Nanobody variants against a Hymenobacter TonB family protein

The target was a TonB family protein from Hymenobacter, possibly a single domain of it: MKHCSGCRYPVYKDGGVEGMLWAIGKNVRFPEHLQKDGKVFVQFTINEQGQVRNAVVKQGFRPDADSAAVRAVRLLGEFTPALDAQGRPIAVRQTVPVTFSLQ

The starting nanobody, numbered sequentially along its chain, was: QVQLVESGGGLVQAGGSLRLSCAASGRTSGSVILGWFRQAPGKERESVAAISLSGSWIHYADSVKGRFTISRDNSKNTVYLQMNSLKPEDTAVYYCAAAGRSNQQQGEFPMYWGQGTQVTVSS

All structures and binding outcomes here were computed, and no affinity measurement backs them.

Phe109Met, in the binder's CDR3, left predicted binding unchanged. The starting design had no reliable docked position, and the methionine found no consistent partner on the target.

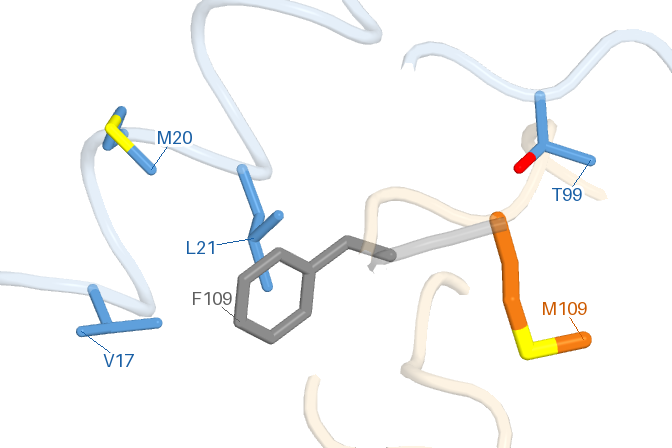
Phe109Met near target Met20, Leu21 and Thr99, with the old side chain gray, the new one orange and target residues blue. Throughout, dashed lines are the polar contacts of just the one model drawn; the text goes by what most predictions agree on, which may be fewer bonds.

Ile33Asp, in CDR1, was predicted to be deleterious. Neither version docked convincingly, so contacts could not explain the drop, though a carboxylate is generally costly to bury.

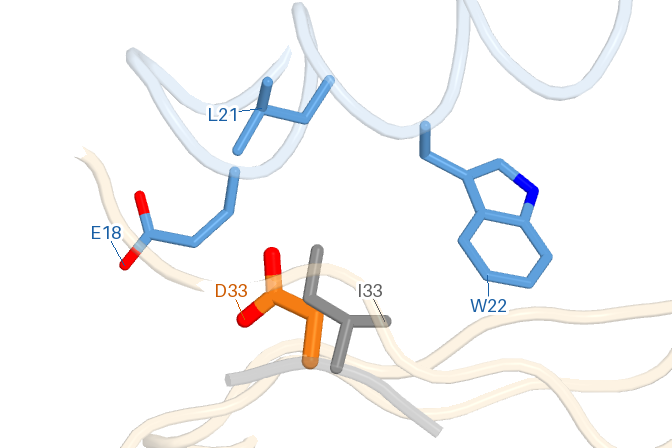
Ile33Asp near target Glu18, Leu21 and Trp22.

Ala99Phe, in CDR3, was predicted to be neutral. The new ring lay against Leu21, Trp22 and Gly25 of a target helix, but this packing brought no clear advantage, and the starting design remained the baseline.

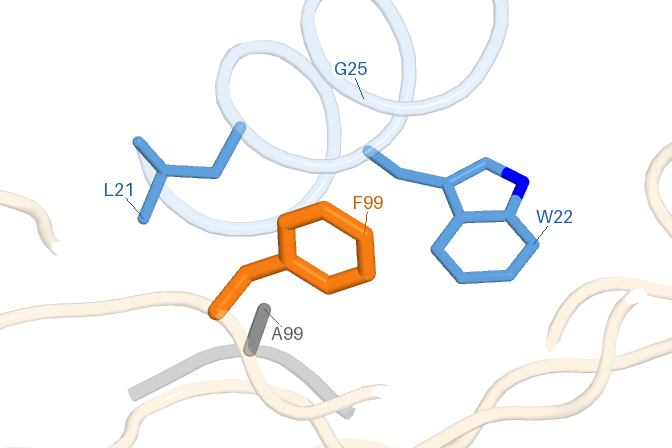
Ala99Phe with target Leu21, Trp22 and Gly25.

With Met111Glu, also in CDR3, the modelled interaction got weaker. Docking stayed uncertain, so any penalty for trading a hydrophobic side chain for a charged one could only be inferred.

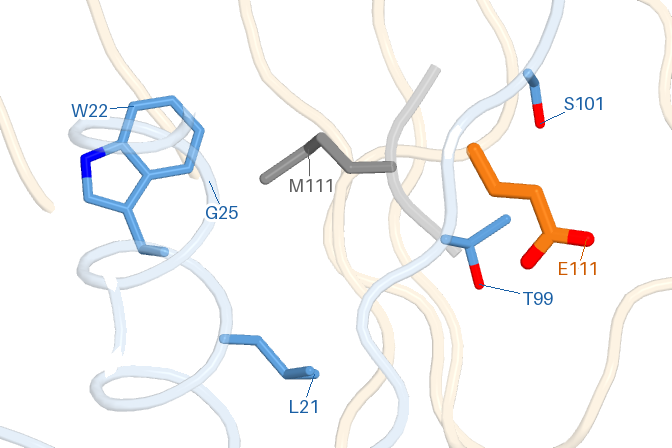
Met111Glu near target Leu21, Trp22, Gly25 and Thr99.

Ile33Val improved predicted binding and became the baseline. The binder now settled on the target helix, with Val33 against Glu18 and Trp22. Valine, one carbon smaller than isoleucine and uncharged unlike aspartate, probably offered a nonpolar surface compact enough to fit there.

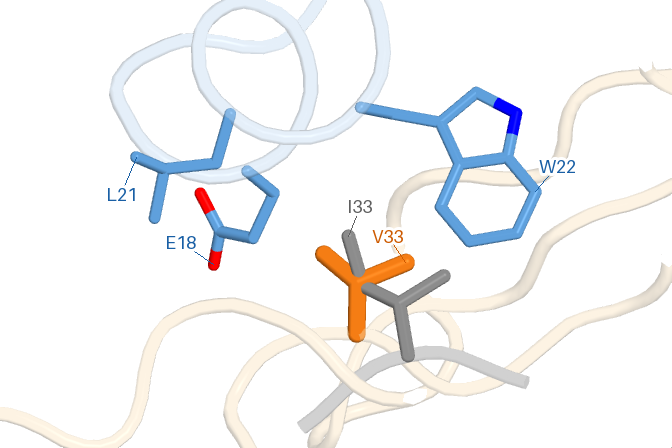
Ile33Val with target Glu18, Leu21 and Trp22.

Gly100Val, in CDR3, scored level with the baseline in the predictions and was not kept. Glycine had grazed target Leu21, whereas valine made no lasting contact. Binder Ala99 gained packing on Leu21 while Phe109 lost target Pro97, changes that may have offset each other.

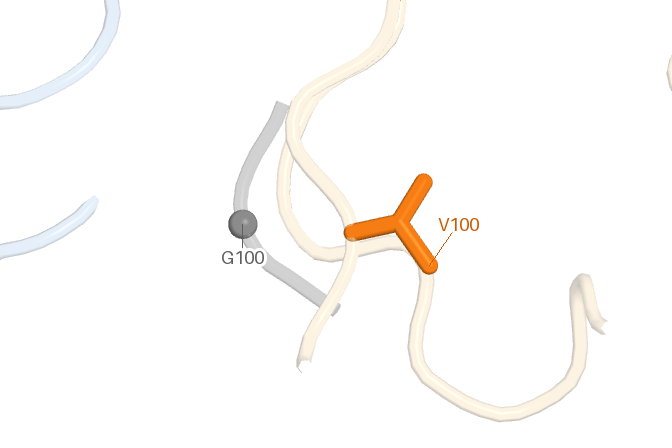
Gly100Val, with the old binder laid onto the new pose and no target residue near enough to draw.

Predicted binding was unchanged by Phe109Tyr, which was set aside. Phenylalanine had touched target Leu21 and Pro97; tyrosine kept only Leu21, and its hydroxyl added no hydrogen bond to the target.

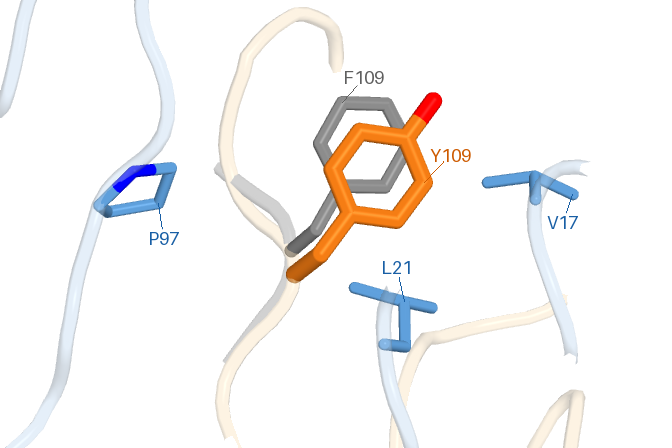
Phe109Tyr with target Val17, Leu21 and Pro97.

Ala99Ile was expected to enhance affinity and joined Val33 in the baseline. Alanine had scarcely reached target Leu21, but isoleucine packed against both Leu21 and Trp22. Filling this hydrophobic patch apparently outweighed the loss of binder Val32's contact with Glu18 and Phe109's with Pro97. A branched aliphatic group may fit better than the earlier phenylalanine, although that was tried on a different baseline.

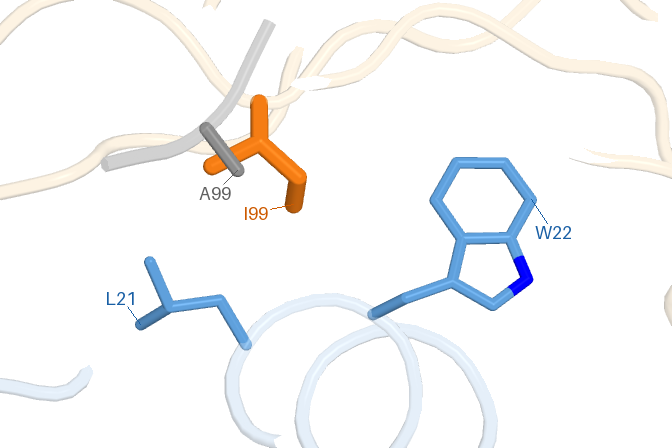
Ala99Ile with target Leu21 and Trp22.

Gly35Leu + Trp57Tyr + Met111Pro sharply reduced predicted binding, and the binder no longer docked reliably. In the baseline, Gly35 of CDR1 had brushed target Trp22, and Met111 had rested on Trp22 and Gly25. Trp57 of CDR2 had hydrogen-bonded to target Asp14 and covered Asp14, Gly15, Glu18, Gly19 and Trp22. All three swaps altered the surroundings of Trp22, so none could be blamed alone.

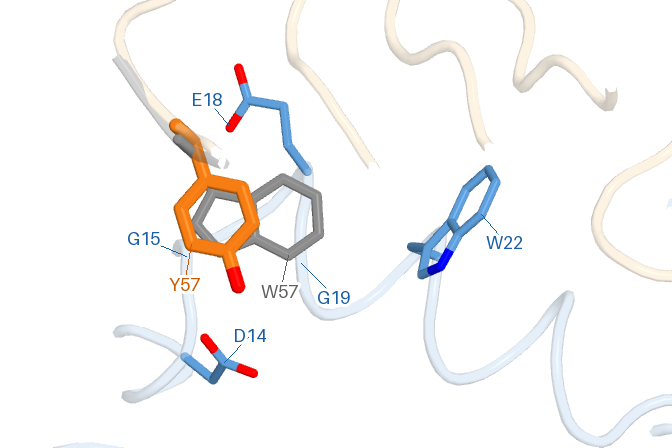
Trp57Tyr near target Asp14, Glu18 and Trp22, with the variant laid onto the earlier design's pose.

Gly107Asp, in CDR3, was neutral in the model and was not adopted. Both residues only skimmed target Pro97, suggesting a peripheral position where the charge neither found a partner nor interfered.

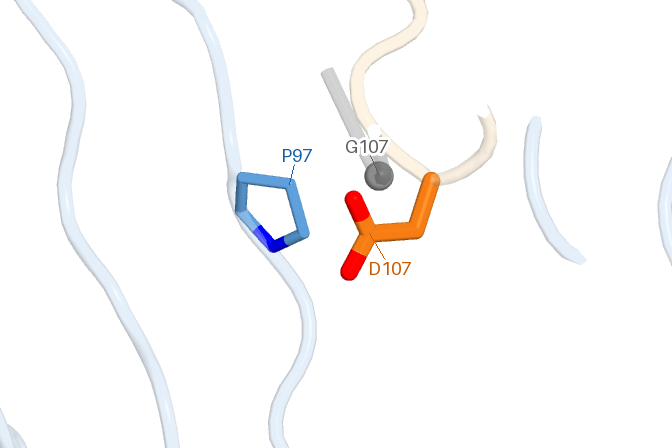
Gly107Asp beside target Pro97.

Ala50Thr + Ala97Val + Phe109Ile was predicted to be strongly deleterious, leaving no dependable pose. The alanines, in CDR2 and CDR3, had both packed on target Trp22, and Phe109 on Leu21. Branched replacements for the alanines may have crowded the tryptophan, but the swaps were not tested separately.

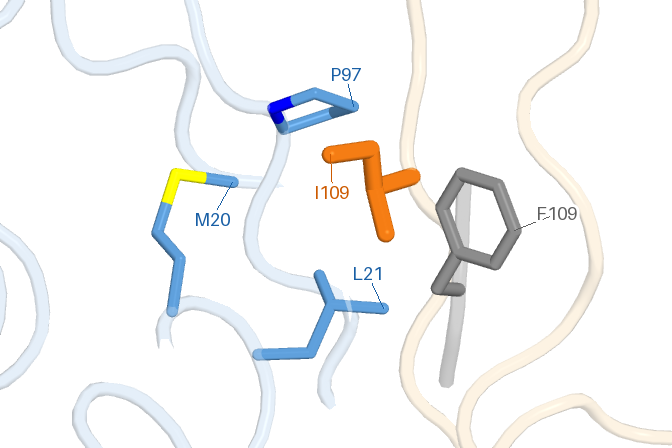
Phe109Ile near target Met20, Leu21 and Pro97.

Trp57Asn scored far below the baseline in predicted binding. The defined pose disappeared, and with it the hydrogen bond to target Asp14 and the broad packing over the adjoining helix. Asparagine can donate a hydrogen bond, but presumably lacked the indole's reach and flat surface.

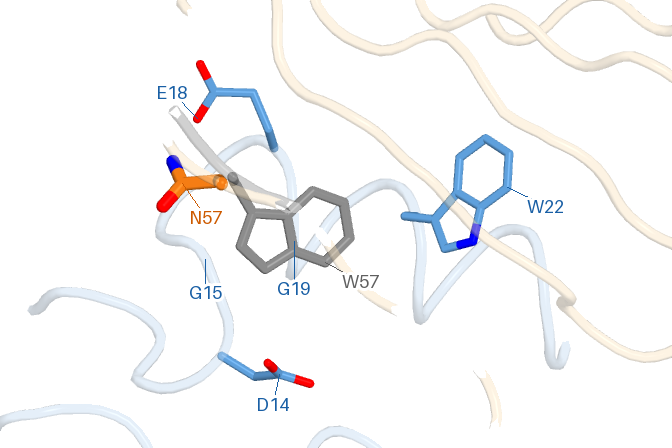
Trp57Asn near target Asp14, Gly15, Glu18, Gly19 and Trp22.

Gly35Tyr was expected to reduce affinity greatly. Glycine had sat just within reach of target Trp22, and with tyrosine the binder lost its stable placement. The absence of a side chain probably left room for the target's indole, a reading consistent with the earlier variant containing Leu35.

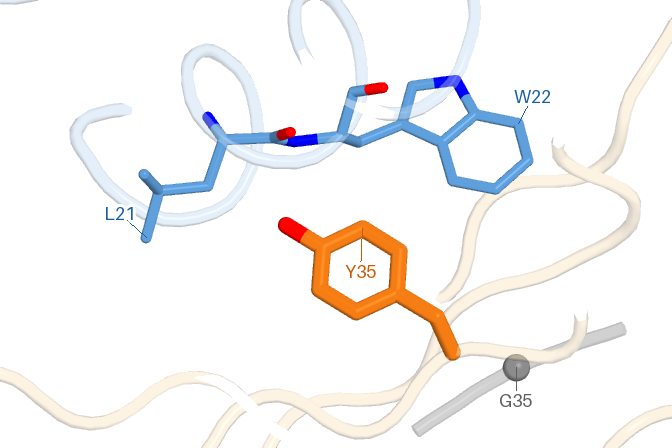
Gly35Tyr near target Leu21 and Trp22.

With Val32Leu + Phe109Tyr + Pro110Thr, the modelled interaction got much stronger, and all three swaps entered the baseline. Leu32, in CDR1, lightly touched target Leu21 as well as Glu18, and Tyr109 kept the packing on Leu21. Proline at binder position 110 had simply leaned on Thr99 in a target strand; threonine also hydrogen-bonded to that residue's backbone. Nearby, binder Asn103 gained a hydrogen bond to target Asp37, while Gln104 gained packing on Asp37 and a hydrogen bond to the Gly38 backbone. Binder Ser47 lost contact with target Lys26.

Replacing proline supplies a backbone NH and more flexibility, which may have helped CDR3 settle along the strand. Tyr109 alone had been neutral on an earlier baseline, but the gain could not be assigned to any one swap.

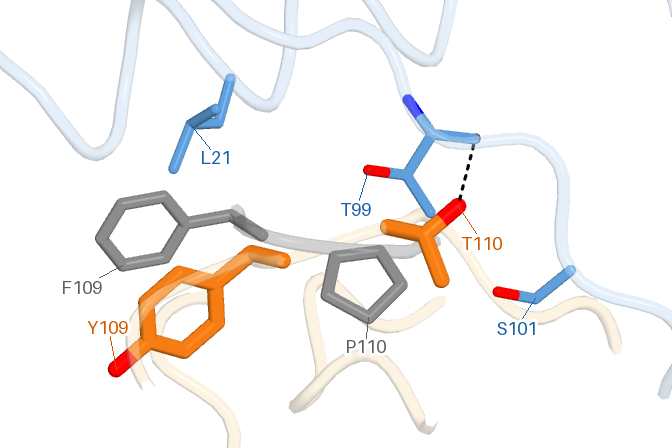
Phe109Tyr and Pro110Thr with target Leu21, Thr99 and Ser101.

Leu32Val + Gln104Gly + Thr110Phe greatly reduced predicted binding. Binder Gln104 had packed on target Asp37, Gly38 and Thr99 and hydrogen-bonded to Ser101 and the backbones of Gly38 and Phe100; glycine retained none of this. Phe110 still touched Thr99 but lacked the backbone bond, and Val32 packed on Glu18. The binder's Asn103 bond to Asp37, Glu108 contact with Pro97 and Trp57 contact with Glu18 also went. Dismantling the polar network was the likely cause, though no swap was isolated.

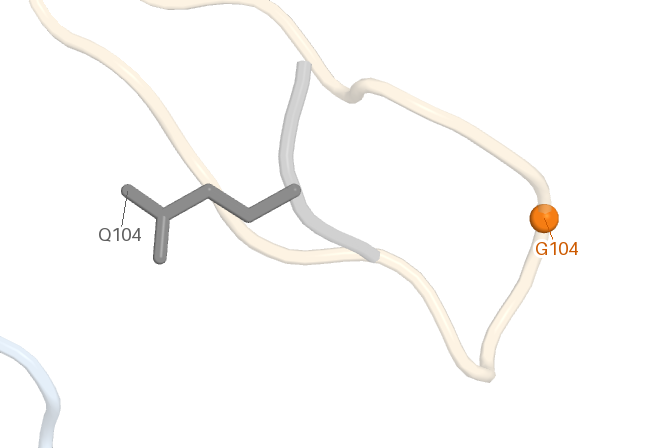
Gln104Gly, with the old binder laid onto the new pose and no target residue within drawing range.

Ser31Leu, in CDR1, made the modelled interaction much weaker. Neither residue held a contact with the target, so local contacts gave no explanation. Elsewhere, binder Asn103 and Gln104 let go of target Asp37, Trp57 lost Glu18, and Ser47 regained Lys26. An indirect effect on loop shape was plausible.

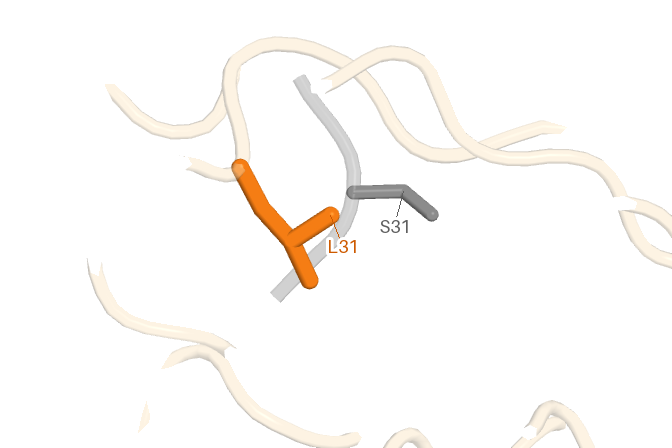
Ser31Leu, with no target residue close enough to appear.

Val33Leu + Ser102Met + Tyr109Lys scored far below the baseline in the predictions. Leu33 still packed on target Glu18 and Trp22, while Met102 lost serine's faint contact with Thr99 and Ser101. Lys109 gave up Leu21 for a salt bridge with Glu18. The binder shifted, adding contacts along the helix but losing its hold on target Asp37 and Trp57's packing on Glu18. Whichever swap was responsible, the new charge pair did not compensate.

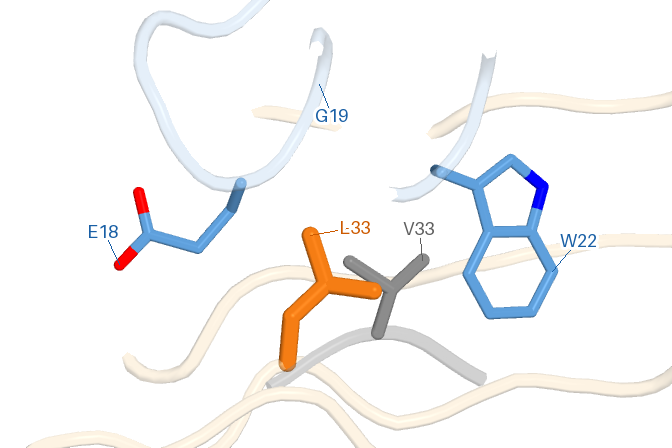
Val33Leu with target Glu18, Gly19 and Trp22.

The best design overall carried Val32Leu + Ile33Val + Ala99Ile + Phe109Tyr + Pro110Thr, with a confidently modelled interface and predicted binding far above the start: QVQLVESGGGLVQAGGSLRLSCAASGRTSGSLVLGWFRQAPGKERESVAAISLSGSWIHYADSVKGRFTISRDNSKNTVYLQMNSLKPEDTAVYYCAAIGRSNQQQGEYTMYWGQGTQVTVSS

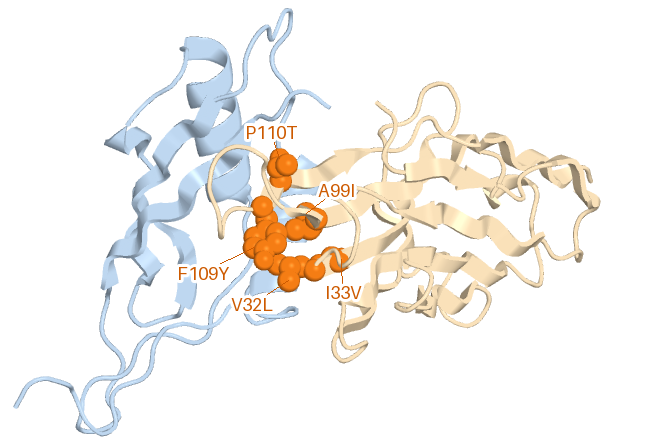
The final complex, with the target pale blue, the binder pale orange and side chains differing from the start as orange spheres.

The predictions favored a close, largely nonpolar fit around target Trp22 and Leu21. On the binder, that meant compact Val33, branched Ile99 and the large Trp57 indole, which also bonded to target Asp14. Small Gly35, Ala50 and Ala97 appeared to leave room for Trp22, with Met111 and framework Phe37 packing against it and Ser47 providing a hydrogen bond.

Along the target's strands and adjoining loops, the predictions favored polar CDR3 residues: Asn103 for target Asp37, Gln104 for Gly38, Phe100 and Ser101, and Thr110 for the Thr99 backbone. Binder Glu108 also formed a salt bridge with target Lys39, though it was never varied. Binder positions 100 and 107 tolerated the swaps tried, and 109 accepted methionine or tyrosine.

The models disfavored bulk at binder position 35, a smaller residue at 57, acidic residues at 33 or 111, and leucine at 31. Extra helix contacts were not predicted to pay when the grip on target Asp37 was lost.